User: The target is a bacterial acyltransferase: MIDKNAQVHIGNRVFFNNYCSVVSMNNIFIGNDCIFGENVKIYDHNHRFNVKGKVISEQGFKTAPIIIKDNCWIANNVVVLKGVTIGENSVIGAGCIVEEDIPPNSVYRTSSQDYVSRIKYKNNI

The starting design is a 63-residue minibinder: MSRGYLEINIVRARTDEDEVLVQLIVRAEDPDAPVRPRIRREDGMLVIDYEEIEPGEEPEEVQ

Predicted complex (target, then binder):
Amino acid sequence: MIDKNAQVHIGNRVFFNNYCSVVSMNNIFIGNDCIFGENVKIYDHNHRFNVKGKVISEQGFKTAPIIIKDNCWIANNVVVLKGVTIGENSVIGAGCIVEEDIPPNSVYRTSSQDYVSRIKYKNNI
Amino acid sequence: MSRGYLEINIVRARTDEDEVLVQLIVRAEDPDAPVRPRIRREDGMLVIDYEEIEPGEEPEEVQ
């Protein structure tokens, strides 16, 4: 009997451009005919960080599988996070961080806002 | 077998040099677990995972 371990499944005619990383601690499935731009990162895991008094590096990981269905275009500098399913024929715009399931036949774009604040200097105003 | 992670890096998808185009790294959560990457085809798909190395066996460049 084969114990479950991290696996990456890649369909046919899949293209990865330069500097992509696929890092699995669970399961990552990539369907046929997907195109990945430069510097795409696919991670099916995160560090835990909520144990008080313990350094993050010793807290282990949360994992959940990633599924990217057929005929998706994942543009440059996209990060796909654990537990995400991207439905077939979908386009993920450059620079997105995908943290939620994407329906099939969809275009996903970032809607994040930038944040700037002033430094509050201690006692020294 | 210990849980581990499998890292696939596309170092250079297009290159005019003789460099590694793809880097395949496996690390177990147990740093003492002897594992190596494995590549095969199943049901028409490319499947990449890892397997245990026999104790005392010297690892070689992997599948």

All structures and outcomes here are computed predictions, not experimental findings.

Does p.Met1Leu/p.Thr15Ser disrupt the binder's association with the target?

Advisor: No, it is predicted to promote association, and this mutant becomes the parent, the design that further replacements build on. The start has no reliable placement on the target. Now binder Leu1 rests against target Asn5, while binder Ser15 hydrogen-bonds to the backbone of target Gly11, Arg13 and Val14. Serine may fit this loop more easily without threonine's methyl group, though either replacement could be responsible.

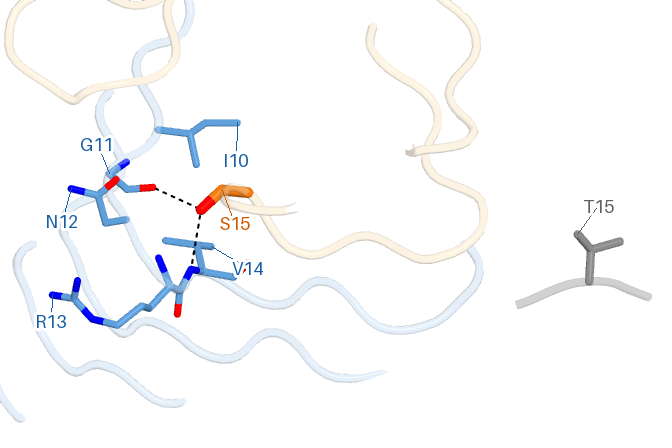
The p.Thr15Ser site, with the old binder laid onto the new pose, shows threonine in gray, serine in orange and target residues Ile10 to Val14 in blue. Only one of the repeated predictions is pictured each time, with dashes for its possible hydrogen bonds; a bond that most other predictions lack is treated as absent in the text.

User: Can the p.Arg12Gly/p.Ala13Leu/p.Met45Glu mutant out-bind the parent?

Advisor: No, it roughly ties in the predictions, so the parent stays. Binder Leu13 adds packing against target Phe16. However, binder position 12 trades packing on target Phe15 and Asn17 for a backbone hydrogen bond to Asn18. Binder Glu45 hydrogen-bonds to target His9 but gives up methionine's packing on His9, Ile10, Gly11 and Phe29. Gains and losses may cancel.

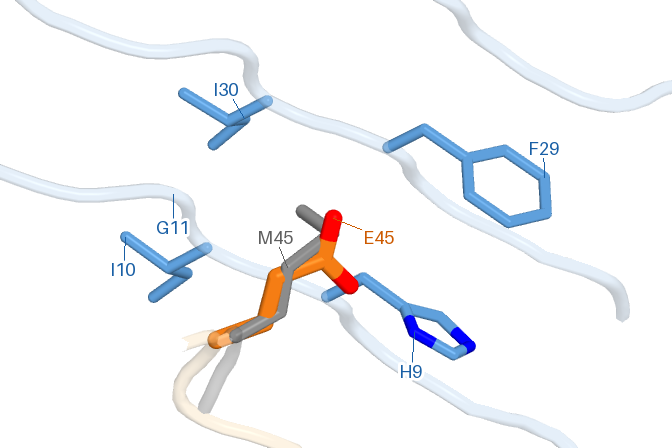
The p.Met45Glu replacement is shown beside target His9, Ile10, Gly11 and Phe29.

User: True or false: with p.Glu7Lys/p.Asp49Ile, the binder no longer binds as well as the parent.

Advisor: True, it is predicted to bind far less well, and no dependable pose emerges. In the parent, binder Glu7 lies against target Val23, and binder Asp49 hydrogen-bonds to target Gln7. Isoleucine's side chain cannot make that bond, and lysine reverses a charge, so either could contribute.

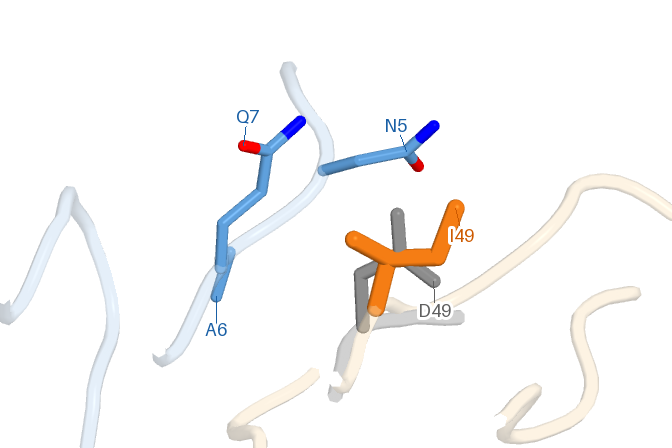
The p.Asp49Ile replacement appears with target Asn5, Ala6 and Gln7.

User: Compare the p.Val11Ile/p.Leu46Gly mutant with the parent: which binds more tightly?

Advisor: The parent does, according to the predictions, which cannot place the mutant with confidence. Binder Val11 only grazes target Asn17, Asn18 and Tyr19, whereas binder Leu46 both packs against target Ile10 and pairs with its backbone. Glycine removes that side chain and may loosen the strand, although its effect is not isolated.

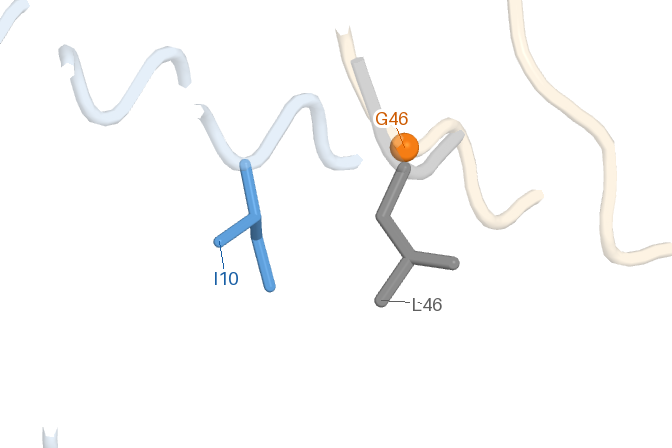
The p.Leu46Gly replacement is drawn next to target Ile10.

User: Would p.Gly4Asn/p.Arg12Asn be considered an affinity-maturing change?

Advisor: No, predicted affinity stays about flat, and the parent is kept. Binder position 4 only skims target Ser24 and Met25 with either residue. Binder Asn12 still leans on target Phe15 but loses arginine's contact with Asn17, suggesting that a long, positive side chain is not essential here.

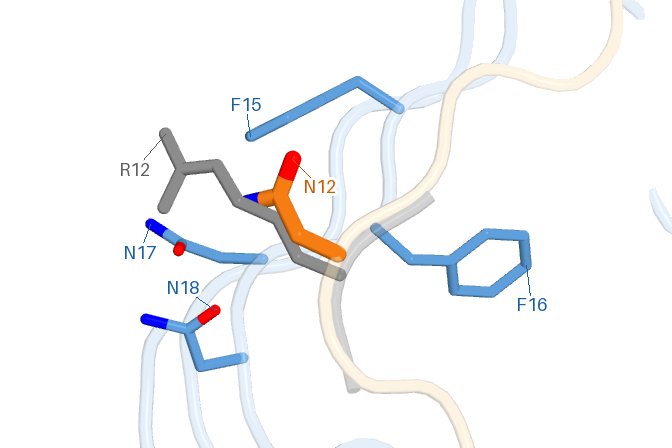
The p.Arg12Asn replacement is shown with target residues Phe15 to Asn18.

User: Does p.Ala13Leu alone disrupt association with the target?

Advisor: No, modelled association improves, and this mutant is the new parent. Binder loop position 13 keeps its backbone hydrogen bond with target Phe16 and now packs against that residue too, while binder Ile8 gains contact with target Val22. Leucine probably covers hydrophobic surface that alanine cannot reach. Its companions in the earlier triple mutant may have masked this benefit.

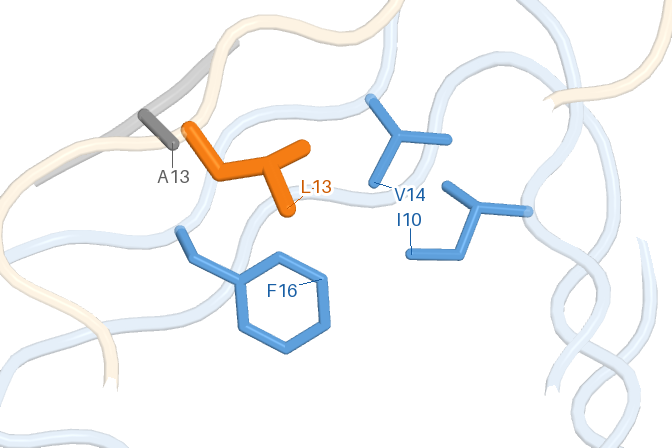
The p.Ala13Leu replacement appears beside target Ile10, Val14 and Phe16.

User: Can p.Asp16Val/p.Val47Ala out-bind this parent?

Advisor: No, it is predicted to fall far short, with no trustworthy pose. In the parent, binder Asp16 sits against target Arg13, and binder Val47 against target His9. Valine at 16 removes a potentially favorable charge pairing, while alanine at 47 offers less surface and suits a strand less well. The two effects cannot be separated here.

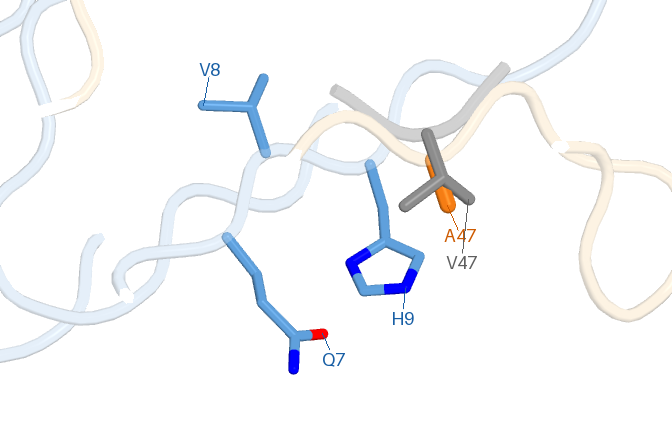
The p.Val47Ala replacement is drawn with target Gln7, Val8 and His9.

User: True or false: p.Asp16Glu/p.Tyr50Asp leaves the binder binding less well than the parent.

Advisor: True, computed binding is much poorer, and the binder's placement becomes uncertain. The parent's Tyr50 hydrogen-bonds to target Asn5 and lies across Asn5 and Ala6, which a short aspartate would struggle to match. Binder Glu16 retains the negative charge, but its extra length might fit poorly beside target Arg13.

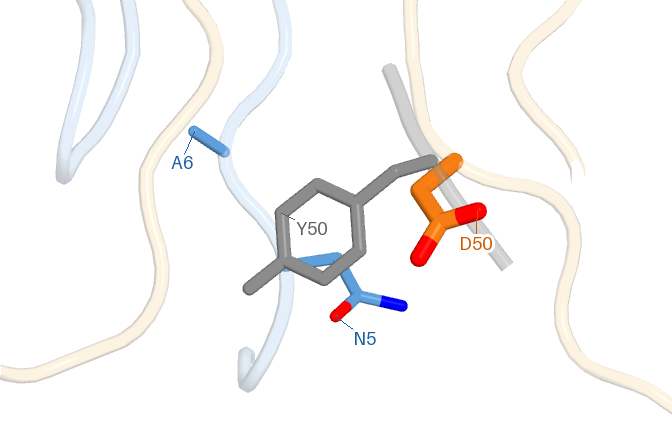
The p.Tyr50Asp replacement is shown near target Asn5 and Ala6.

User: Which binds more tightly, the p.Leu1Phe/p.Val47Phe mutant or the parent?

Advisor: The parent is expected to. Binder Phe1 leaves target Asn5 and merely brushes Met25. Binder Phe47 still meets target His9, but its neighbors suffer: Met45 and Leu46 lose packing on target His9 and Ile10 respectively, and Asp49 loses its hydrogen bond to target Gln7. The larger ring may disturb this strand's fit, though Phe1 could also contribute.

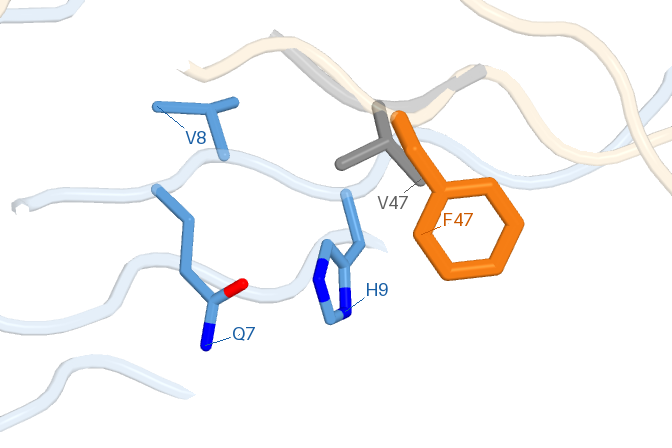
The p.Val47Phe replacement appears alongside target Gln7, Val8 and His9.

User: Would p.Leu1Ile/p.Ile8Gln/p.Gly44Leu count as affinity maturation?

Advisor: No, it sharply erodes predicted affinity and leaves no credible pose. The parent's Ile8 nestles against target Val8 and Val22, a hydrophobic setting that polar glutamine probably suits poorly. Binder Gly44 hardly touches target Asn12, but leucine could strain its loop. Binder position 1, previously against target Asn5, changes too, so the cause remains open.

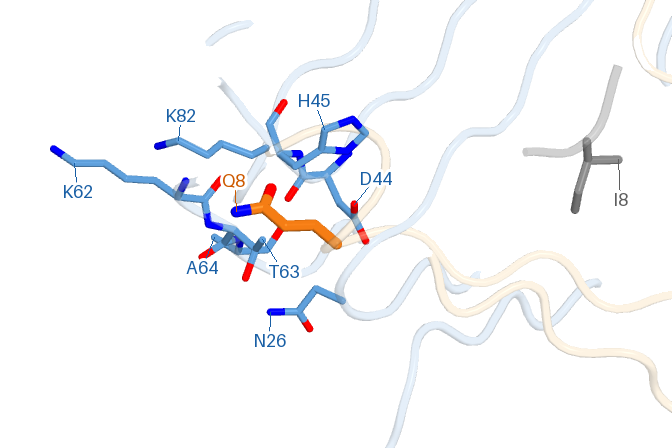
The p.Ile8Gln replacement is shown with the mutant laid onto the parent's pose, with target Asn26, Asp44, His45, Lys62, Thr63, Ala64 and Lys82 drawn.

User: Does p.Tyr5Met/p.Asn9His/p.Ala33Gln disrupt association?

Advisor: No, association is predicted to strengthen, and all three replacements pass into the new parent. Binder Met5 keeps tyrosine's contacts with target Val23 and Met25 and also reaches His45 and Phe61. Binder His9 hydrogen-bonds to target Ser21 as asparagine does, and binder position 33 has no lasting contact either way. Flexible methionine settling into a largely hydrophobic patch is a plausible explanation, but it is not tested alone.

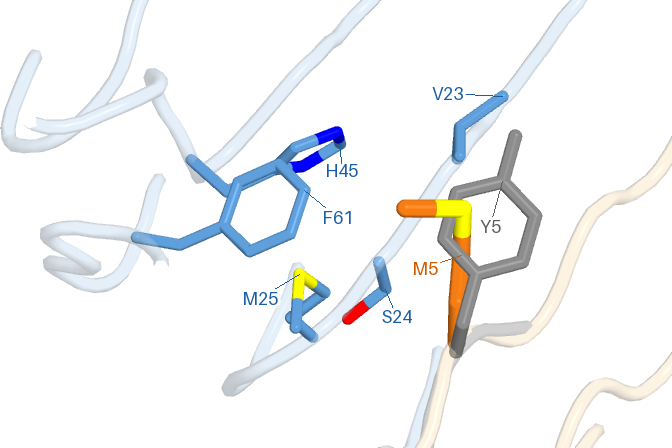
The p.Tyr5Met replacement is drawn among target Val23, Met25, His45 and Phe61.

User: Can the p.Leu6Lys/p.Ile8Ala mutant out-bind the parent?

Advisor: No, its modelled binding falls far short, without a convincing pose. In the parent, binder Leu6 and Ile8 pair with the backbone of target Ser24 and Val22 respectively. Alanine removes most of the side chain that meets target Val8 and Val22, and lysine adds a charge to the same strand. Both mutants lacking Ile8 fare badly, which suggests its hydrophobic bulk matters, though each carries other replacements.

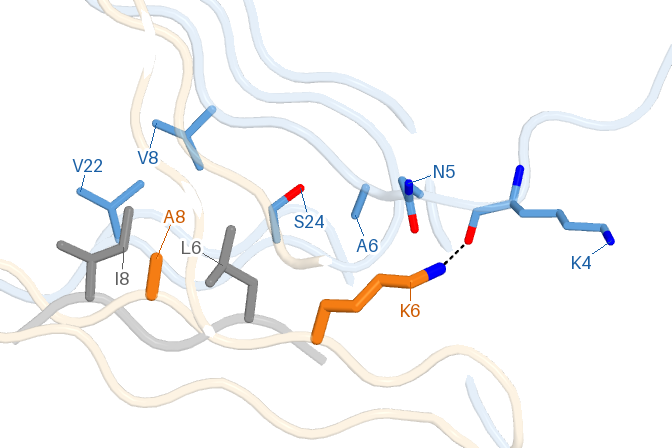
The p.Leu6Lys/p.Ile8Ala replacements appear with target Lys4, Asn5, Ala6, Val8, Val22 and Ser24.

User: True or false: with p.Leu13Phe, the binder no longer matches the parent.

Advisor: True, it is predicted to bind less well. Binder Phe13 keeps both the backbone bond and the packing with target Phe16, and also touches target Ile10, so the contacts do not explain the decline. Since leucine beats both alanine and phenylalanine, the site may prefer a medium-sized aliphatic group.

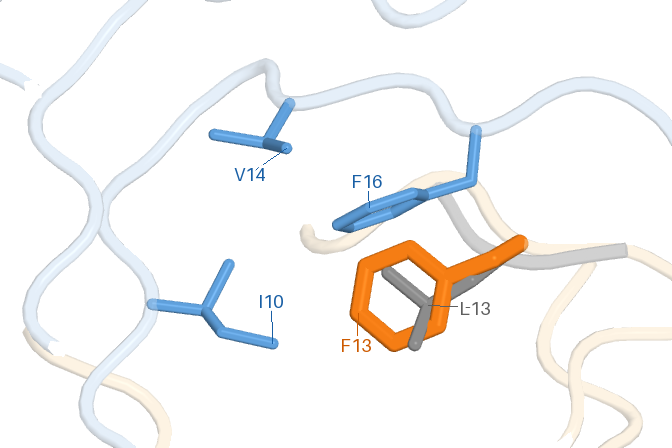
The p.Leu13Phe replacement is shown beside target Ile10, Val14 and Phe16.

User: Compare p.Arg3Ser/p.Ile10Leu/p.Ser15Phe with the parent: which holds the target more tightly?

Advisor: The parent does, by a wide predicted margin, and the mutant cannot be placed reliably. In the parent, binder Arg3 hydrogen-bonds to the backbone of target Lys4, and binder Ile10 presses on target Phe16 and Cys20. Serine shortens the former's reach, and leucine reshapes the latter. At binder position 15, phenylalanine lacks the hydroxyl that bonds to the target loop and may crowd it. Any of these could matter.

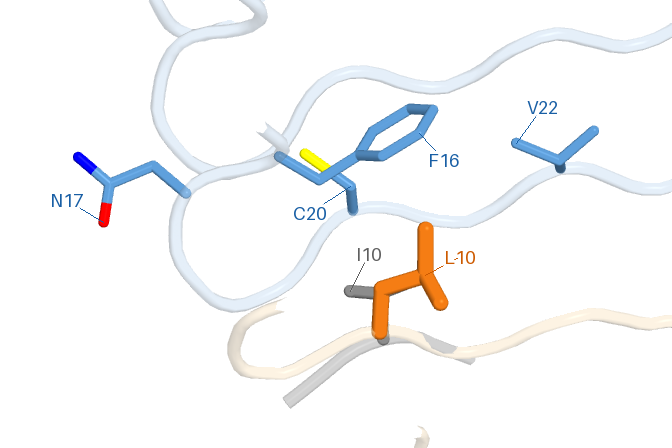
The p.Ile10Leu replacement is drawn with target Phe16, Asn17, Cys20 and Val22.

User: Would p.Val20Pro/p.Arg40Tyr be an affinity-maturing change?

Advisor: Yes, it matures predicted affinity, and this mutant becomes the parent. The contacts offer no clear reason: binder position 20 makes no persistent target contact, and binder position 40 only grazes target Gln7 before and after. Proline might stiffen its loop, or tyrosine might support its strand.

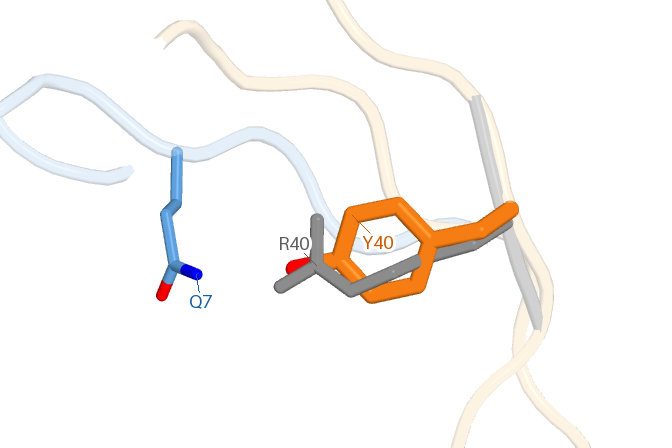
The p.Arg40Tyr replacement appears near target Gln7.

User: Does p.Arg3Asn/p.Val11His disrupt association with the target?

Advisor: Yes, predicted association weakens, so the parent stays. Both binder positions touch the target only lightly before and after, and the larger shifts lie nearby. Binder Arg12 gains contacts with target Phe16, Asn17 and Asn18, but binder Leu13 loses its backbone bond and packing with target Phe16, and binder Met5 loses target Phe61. These losses may outweigh the gains.

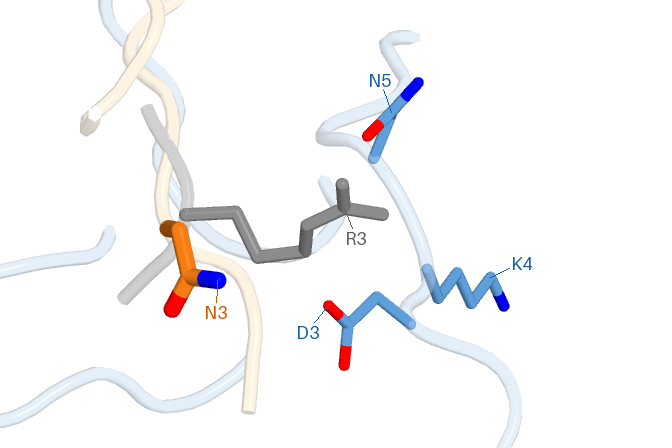
The p.Arg3Asn replacement is shown with target Asp3, Lys4 and Asn5.

User: Which design is best overall, and what does this target want from a binder?

Advisor: The best carries p.Met1Leu/p.Tyr5Met/p.Asn9His/p.Ala13Leu/p.Thr15Ser/p.Val20Pro/p.Ala33Gln/p.Arg40Tyr. It is predicted to bind far better than the start, with a confidently modelled interface.

Its sequence is: LSRGMLEIHIVRLRSDEDEPLVQLIVRAEDPDQPVRPRIYREDGMLVIDYEEIEPGEEPEEVQ

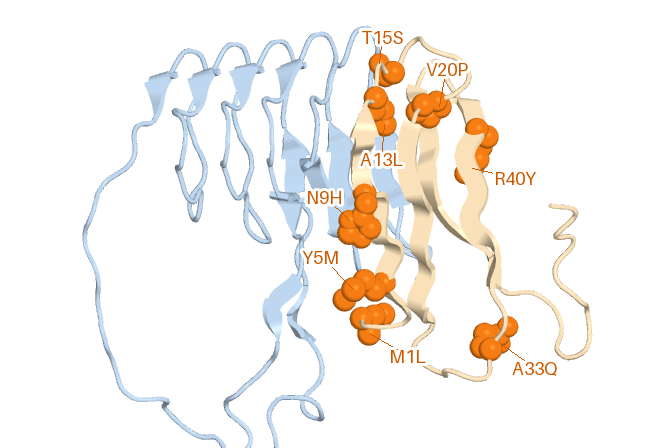
The whole final complex shows the target in pale blue and the binder in pale orange, with side chains that differ from the start as orange spheres.

The predictions favor a binder that pairs backbone to backbone with the target along two strands. Binder Leu6, Ile8 and Ile10 follow the target from Ser24 back to Tyr19, while binder Leu46 and Ile48 pair with target Ile10 and Val8.

Around that pairing, they favor well-fitted hydrophobic side chains. The clearest case is binder Leu13 against target Phe16. Mutants with combined replacements also support binder Met5 by target Val23, Met25, His45 and Phe61, isoleucines at binder positions 8 and 10, and binder Leu46 and Val47 by target Ile10 and His9.

The favored polar residues on the binder are a small Ser15 bonding to the target's loop backbone, Asp16 beside target Arg13, a hydrogen-bonding residue at 9 for target Ser21, Asp49 for target Gln7 and Tyr50 for target Asn5. Binder Pro20 and Tyr40 are favored as a pair despite little direct contact, and position 12 appears tolerant.

The predictions disfavor phenylalanine at binder position 13. With less certainty about individual causes, they also argue against a small or polar residue at 8, a bulky one at 15, glycine at 46, shrinking or enlarging Val47, and giving up Asp16, Asp49 or Tyr50.